# Recognition of ParE by an antibody Fv

The surface that the antibody covers on ParE, a plasmid stabilization system protein from an unclassified Imperialibacter, spans a helical face and an adjoining β-strand. Nonpolar side chains lie there among acidic and basic ones. All structures and binding effects described here are computed, and none has been measured.

Target sequence: MTFEVVIKPDAERDISESAIWYEKKVTGLGRDFLDALETMFLRLETRPLIYQPRYKLVRMAKLKRFPFCVHFTIEKEKIIVHAVLHTKKSPRIWLKRQK

Starting Fv: VH: QVQLQESGPGLVKPSETLSLTCTVSGGSISSSRYTWGWIRQPPGKGLEWIGSIYNGESIYYNPSLKSRVTISVDTSKNQFSLKMNSMTAADTAVYYCARLDNRGLGGVLGRPPPDFDYWGQGTLVTVSS VL: QSALTQPPSVSGAPGQRVAISCTGSSANIGGVTPVHWYQQLPRTAPKLLIYGFGDRPSGVPDRFSGSQSGTSASLVITGLQPEDEADYFCQSFDIRQQAFVFGTGTKVTVL

Binder residues are marked HC (heavy chain) or LC (light chain), and unmarked residues belong to ParE. Numbering runs sequentially along each chain and follows no antibody scheme. At the start, HC CDR1 hydrogen bonds to Glu4 on the strand, while HC CDR3 and the LC loops cover the helices. Each step is compared with the parent, the best design up to that point.

Step 1. HC Arg111Tyr, in CDR3, is predicted to strengthen binding. The arginine packs on Leu34 and forms a salt bridge with Asp35, but sits close to the like charge of Arg31. Tyrosine gives up the salt bridge, keeps Leu34, and both packs on and hydrogen bonds to Arg31. Relief of repulsion is a plausible cause, although contacts also change elsewhere: HC Asn55 gains Val6 and HC Tyr60 gains Glu12, while HC Val108 leaves Glu12 and Ile15. The variant becomes the parent.

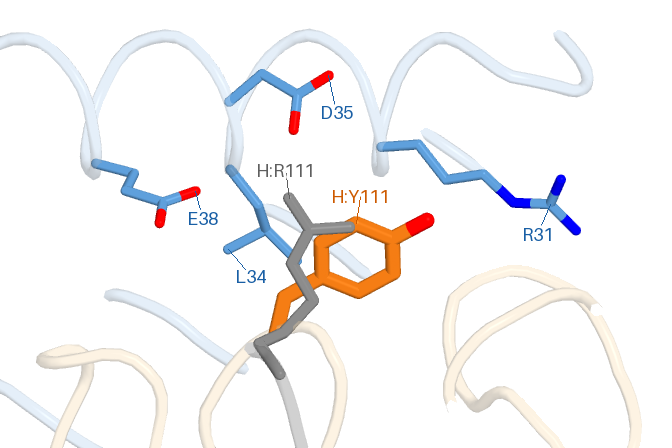
HC Arg111Tyr beside target Arg31, Leu34 and Asp35, with the old side chain in gray, the new one in orange and target residues in blue. Dashes in these pictures mark polar contacts in a single prediction; only those that persist from model to model count as bonds in the text.

Step 2. HC Asn55Tyr, in CDR2, leaves predicted binding about the same. Asparagine packs on Val6, and the larger tyrosine adds packing on Glu4 and Lys78 and a hydrogen bond to Glu4. Losses elsewhere, of HC Tyr60 packing on Glu12 and LC Ile95 on Ile20, may offset these gains. The parent is kept.

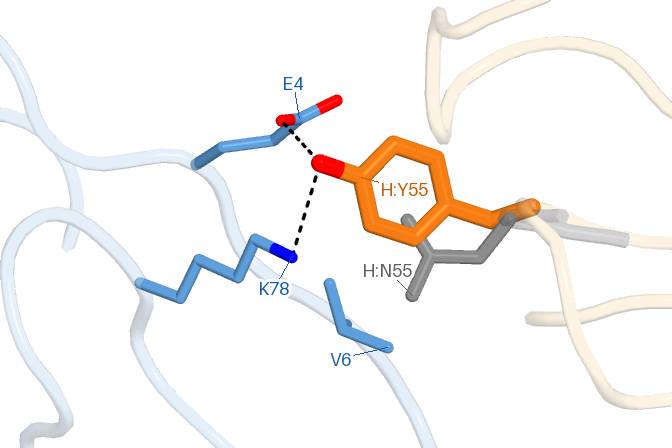
HC Asn55Tyr with target Glu4, Val6 and Lys78.

Step 3. HC Leu105Asp + LC Phe53Asn gives a much poorer predicted binder. In the parent, the CDR3 leucine rests on Phe41 and the LC CDR2 phenylalanine on Arg31. The variant has no reliable placement on ParE. Both edits trade nonpolar bulk for a small polar group, and a carboxylate near Phe41 and Glu38 is probably costly, but their effects cannot be separated.

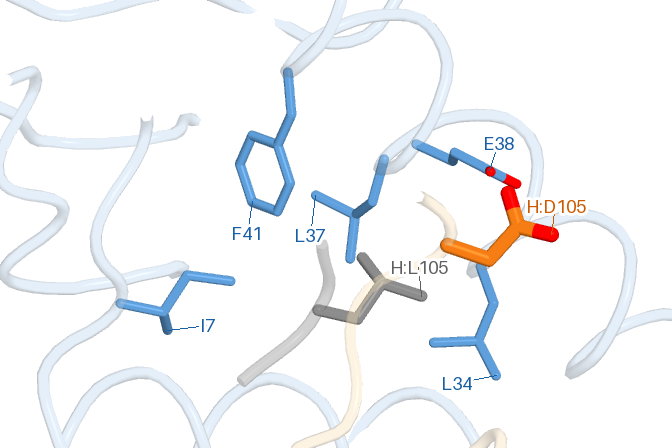
HC Leu105Asp, laid onto the earlier design's pose, with target Leu34, Glu38 and Phe41.

Step 4. LC Val32Pro, in CDR1, is superior by the score. Valine packs on Glu23, whereas proline packs on both Glu23 and Lys24, though LC Ile95 loses its packing on Ile20. The ring may steady the loop while offering a compact surface to the aliphatic stems of these charged side chains. The edit is carried forward.

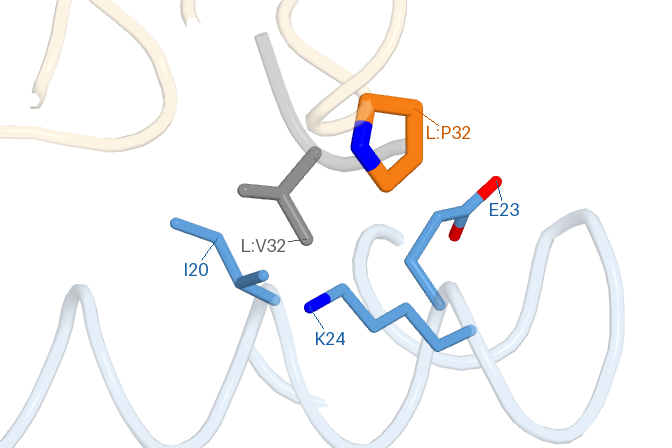
LC Val32Pro with target Ile20, Glu23 and Lys24, the old binder laid onto the new pose.

Step 5. HC Ser32Glu, in CDR1, is predicted to weaken binding greatly. The serine packs on Glu4, hydrogen bonds to it through both backbone and side chain, and also bonds to the backbone of Val5. With glutamate, the complex cannot be modelled with confidence. A longer, negative side chain presumably disturbs this close fit and repels Glu4. Serine stays.

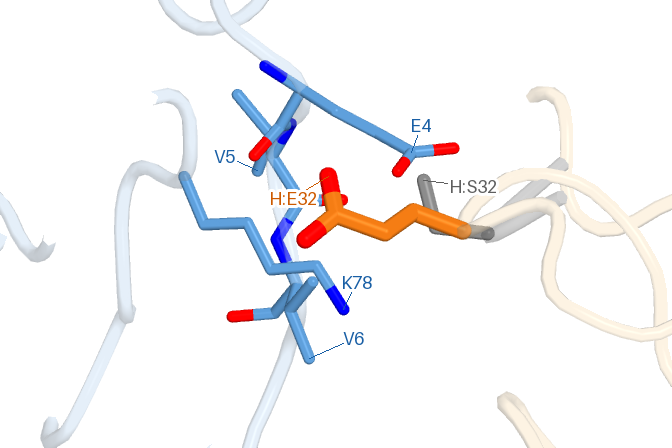
HC Ser32Glu, laid onto the earlier design's pose, with target Glu4, Val5 and Val6.

Step 6. HC Tyr111Phe + HC Pro112Phe is inferior by the score. In the current parent, HC Tyr111 packs on Ala19, Ile20 and Leu34, and its backbone hydrogen bonds to Ser16. Phenylalanine packs on Ser16, Ala19 and Leu34 but lacks that bond and the Ile20 contact. At HC 112, either residue only grazes Leu34. Losing the hydroxyl or the proline's constraint could displace the loop, and neither edit is kept.

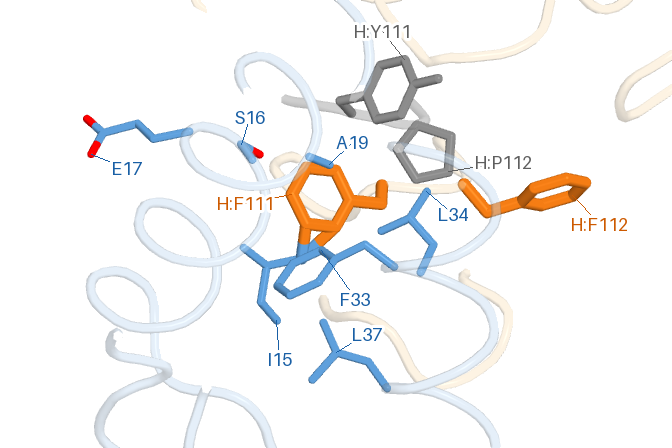
HC Tyr111Phe + HC Pro112Phe with target Ser16, Ala19 and Leu34.

Step 7. HC Gly106Ala + HC Gly110Lys makes a far poorer predicted binder. These CDR3 glycines make only glancing contact, the first with Ile7 and Glu12 and the second with Ser16. No dependable pose emerges for the variant. Alanine may crowd the turn, or lysine may bring an unsuitable charge near Arg13, but such slight contacts do not settle the cause.

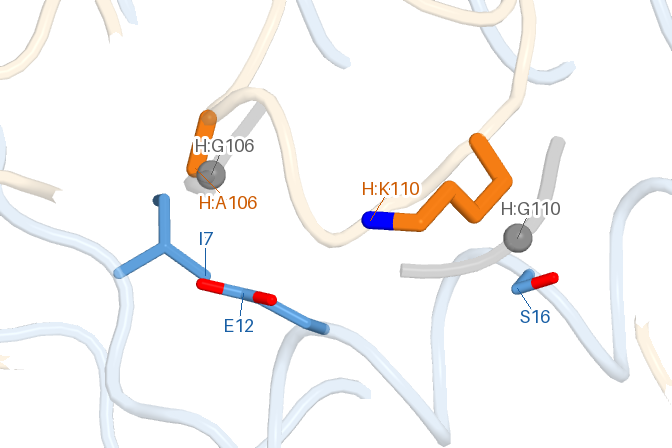
HC Gly106Ala + HC Gly110Lys, laid onto the earlier design's pose, with target Ile7, Glu12 and Ser16.

Step 8. HC Tyr111Pro + LC Pro32Gly is far inferior by the score. The parent's tyrosine covers Ala19, Ile20 and Leu34 and bonds to Ser16, while its proline lies against Glu23 and Lys24. The variant's position on ParE is uncertain. Proline at HC 111 removes the aromatic ring and the backbone NH, and glycine at LC 32 removes packing and rigidity, so either could be responsible.

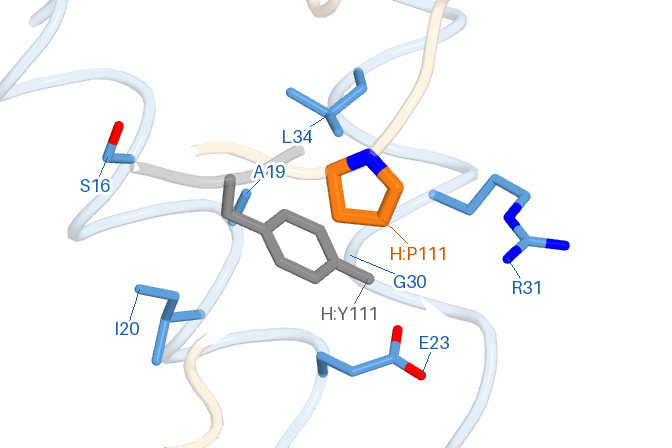
HC Tyr111Pro with target Ser16, Ala19, Ile20 and Leu34.

Step 9. HC Ser32Glu + HC Gly110Gln is predicted to weaken binding severely. The serine's bonds to Glu4 and Val5 and the glycine's light touch on Ser16 give way to a complex with no trustworthy arrangement. Since HC Ser32Glu does this alone in step 5, the result says little about glutamine at HC 110, except that it provides no rescue.

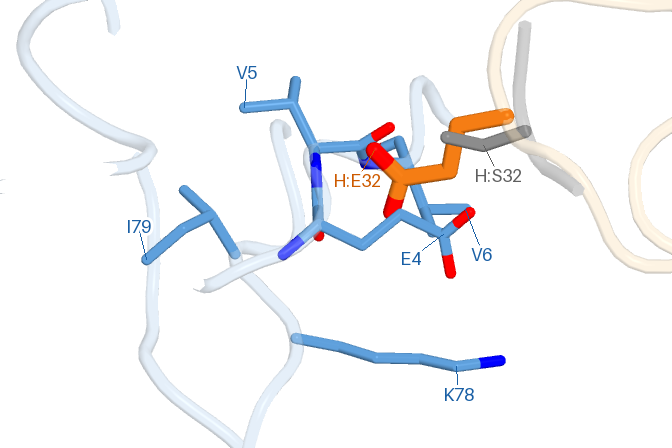
HC Ser32Glu, laid onto the earlier design's pose, with target Glu4, Val5 and Val6.

Step 10. With HC Leu105Met + HC Gly107Pro, the Fv is a much poorer predicted binder. The leucine packs on Leu34 and Phe41, and the glycine backbone hydrogen bonds to Glu12. The variant finds no convincing pose. Methionine remains nonpolar but is more flexible, while proline cannot donate a backbone hydrogen bond to a carboxylate. Proline is the likelier culprit on chemical grounds, but it is not tested alone.

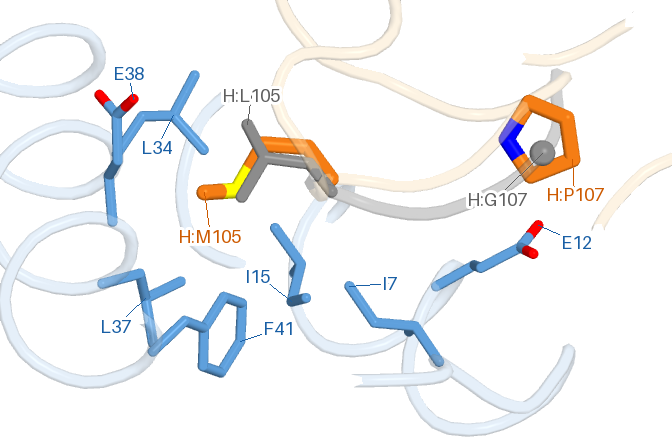
HC Leu105Met + HC Gly107Pro with target Glu12, Leu34 and Phe41.

Step 11. HC Arg33Lys + HC Gly110Phe yields a better predicted binder. Neither basic residue at HC 33 makes a lasting contact with ParE. At HC 110, where glycine only brushes Ser16, phenylalanine packs on Arg13, Ser16 and Ile20, and its backbone hydrogen bonds to Ser16. HC Leu105 also gains Glu38, and HC Leu109 gains Ile15. The contacts suggest that the ring helps by covering unused helix surface, although a contribution from the lysine cannot be excluded. Both edits enter the parent.

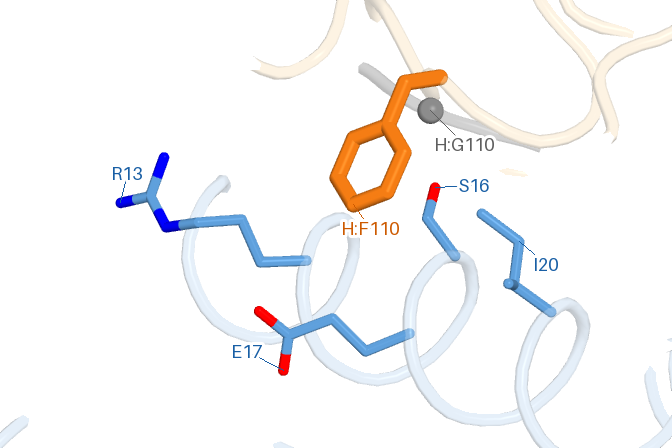
HC Gly110Phe with target Arg13, Ser16 and Ile20.

Step 12. HC Phe116Asn + LC Thr33Ile is greatly inferior by the score. Neither original residue, in HC CDR3 or LC CDR1, touches ParE consistently, yet the variant cannot be placed with confidence. The contacts offer no explanation. One possibility is that these residues support the binding loops from within the Fv.

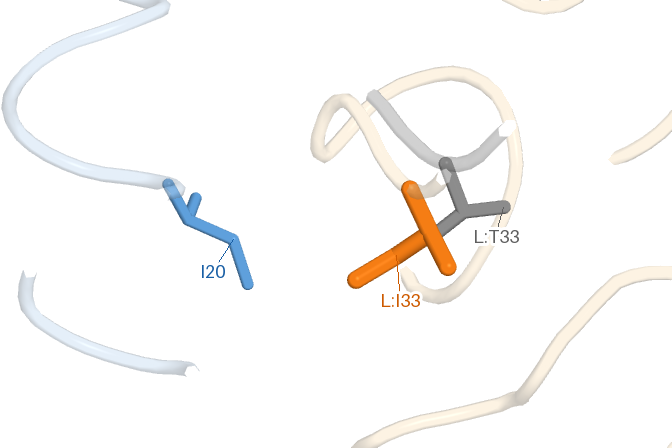
LC Thr33Ile with target Ile20.

Step 13. LC Gly30Asn + LC Ile95Val is predicted to weaken binding sharply. In CDR1, asparagine skims Glu23 where glycine has no stable contact. In CDR3, valine touches Ile20 as lightly as isoleucine does. Elsewhere, HC Leu109 loses its packing on Ile15 and HC Tyr111 its packing on Ser16, which suggests an indirect disturbance of HC CDR3. The parent stands.

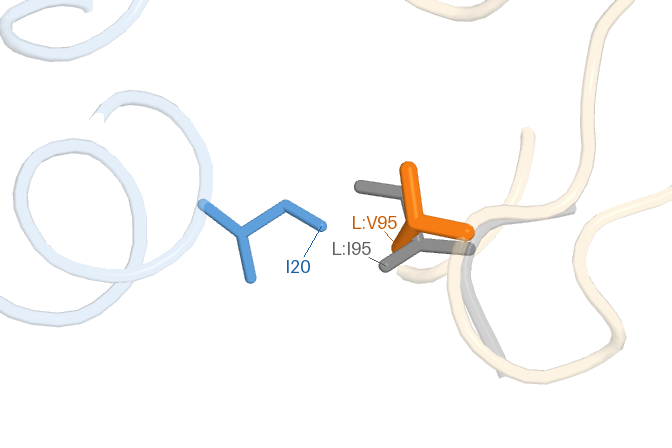
LC Ile95Val with target Ile20, the old binder laid onto the new pose.

Step 14. HC Tyr54His + HC Gly107His produces a far poorer predicted binder. The CDR2 tyrosine packs on Val6 and Ile7 and hydrogen bonds to the Ile7 backbone, and the shorter histidine keeps none of this. HC His107 bonds to Glu12 in place of the glycine's backbone bond. The pose shifts, HC Ser32 loses its Glu4 packing and Val5 bond, and HC Asn55 leaves Val6. The hold on the strand appears to loosen, though either edit may initiate the change.

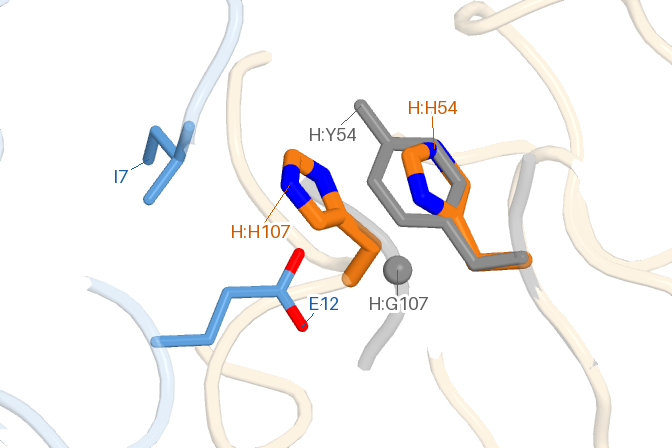
HC Tyr54His + HC Gly107His with target Ile7 and Glu12, the old binder laid onto the new pose.

Step 15. HC Asp117Gly, at the base of CDR3, is far inferior by the score. Neither residue makes steady contact with ParE, but the binder moves. HC Tyr60 loses its packing on Glu12, HC Gly107 its bond to Glu12, and HC Phe110 its packing on Ser16. The aspartate probably helps to hold the long loop in shape, a role that flexible glycine would fill poorly.

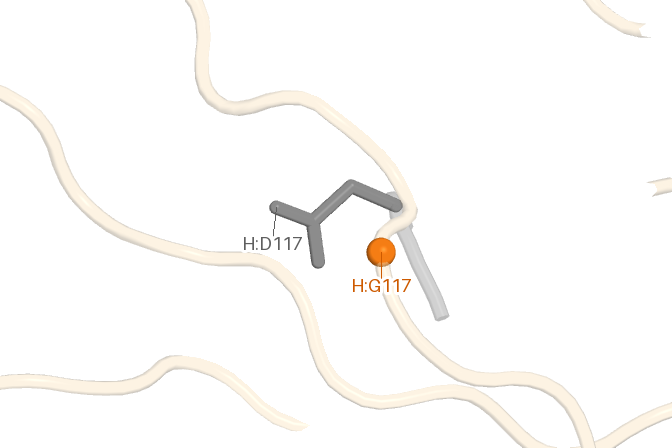
HC Asp117Gly, with no target residue close enough to be drawn.

Step 16. HC Tyr111Arg, which restores the starting residue, is predicted to weaken binding greatly. Tyrosine bonds to Ser16 through its backbone and packs on Ser16, Ala19, Ile20 and Leu34, whereas arginine scarcely reaches Leu34. The pose shifts, and new contacts with Pro9 and Glu12 come at the expense of others with Val6 and Glu12. Together with step 1, this suggests that the largely nonpolar patch suits a neutral ring better than a flexible cation.

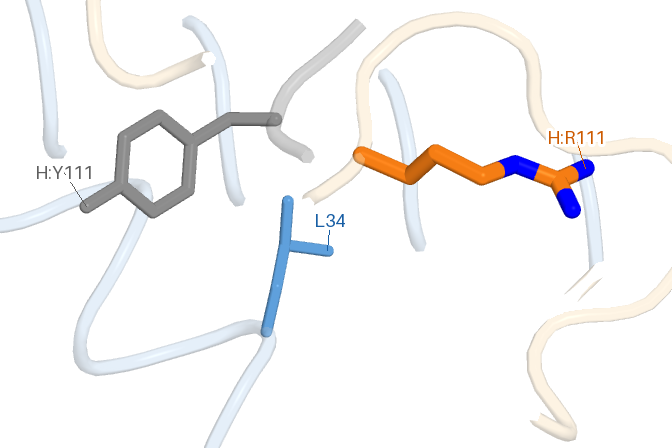
HC Tyr111Arg with target Leu34, the old binder laid onto the new pose.

Step 17. LC Ile95Val alone is about level with the parent by the score. Isoleucine makes marginal contact with Ile20, and valine loses it at no evident cost. The large decline in step 13 therefore points to LC Gly30Asn, alone or in combination with the valine. The parent is retained.

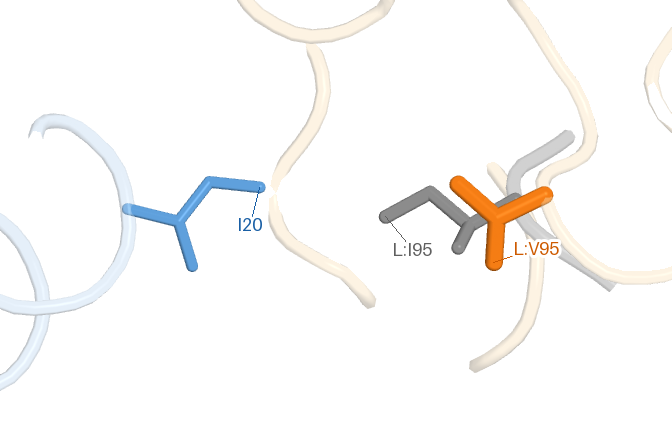
LC Ile95Val with target Ile20.

The best design is that of step 11, carrying HC Arg33Lys + HC Gly110Phe + HC Arg111Tyr + LC Val32Pro. It is a far better predicted binder than the starting Fv, and its interface is modelled with confidence.

Final Fv: VH: QVQLQESGPGLVKPSETLSLTCTVSGGSISSSKYTWGWIRQPPGKGLEWIGSIYNGESIYYNPSLKSRVTISVDTSKNQFSLKMNSMTAADTAVYYCARLDNRGLGGVLFYPPPDFDYWGQGTLVTVSS VL: QSALTQPPSVSGAPGQRVAISCTGSSANIGGPTPVHWYQQLPRTAPKLLIYGFGDRPSGVPDRFSGSQSGTSASLVITGLQPEDEADYFCQSFDIRQQAFVFGTGTKVTVL

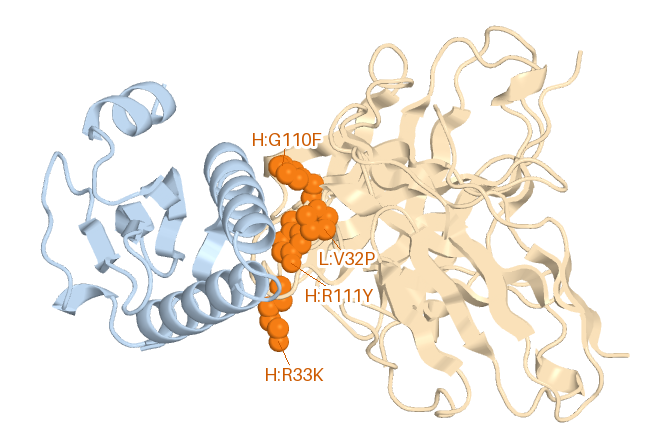
The whole final complex, with ParE in pale blue, the binder in pale orange and side chains that differ from the start as orange spheres.

On the helices of ParE, the predictions favor neutral, largely nonpolar side chains: tyrosine at HC 111 over Ala19, Ile20 and Leu34, phenylalanine at HC 110 along Arg13, Ser16 and Ile20, and compact proline at LC 32 against Lys24. HC Leu105 on Leu34 and Phe41, HC Leu109 on Ile15, and LC Phe53 on Arg31 complete this cover, although none is varied alone.

Along the strand and the nearby helix, the favored design relies on closely fitted hydrogen bonds. Small, neutral HC Ser32 meets Glu4 and Val5, HC Tyr54 reaches the Ile7 backbone, and HC Tyr60 and the backbone of HC Gly107 engage Glu12. HC Glu57 adds a salt bridge to Lys8.

The predictions argue against an acid facing Glu4, arginine at HC 111, and glycine in place of HC Asp117. Paired edits also advise caution with HC Gly106, HC Gly107, HC Phe116 and LC Gly30, which may shape the loops. HC 55 and LC 95 tolerate the edits tried, without predicted gain.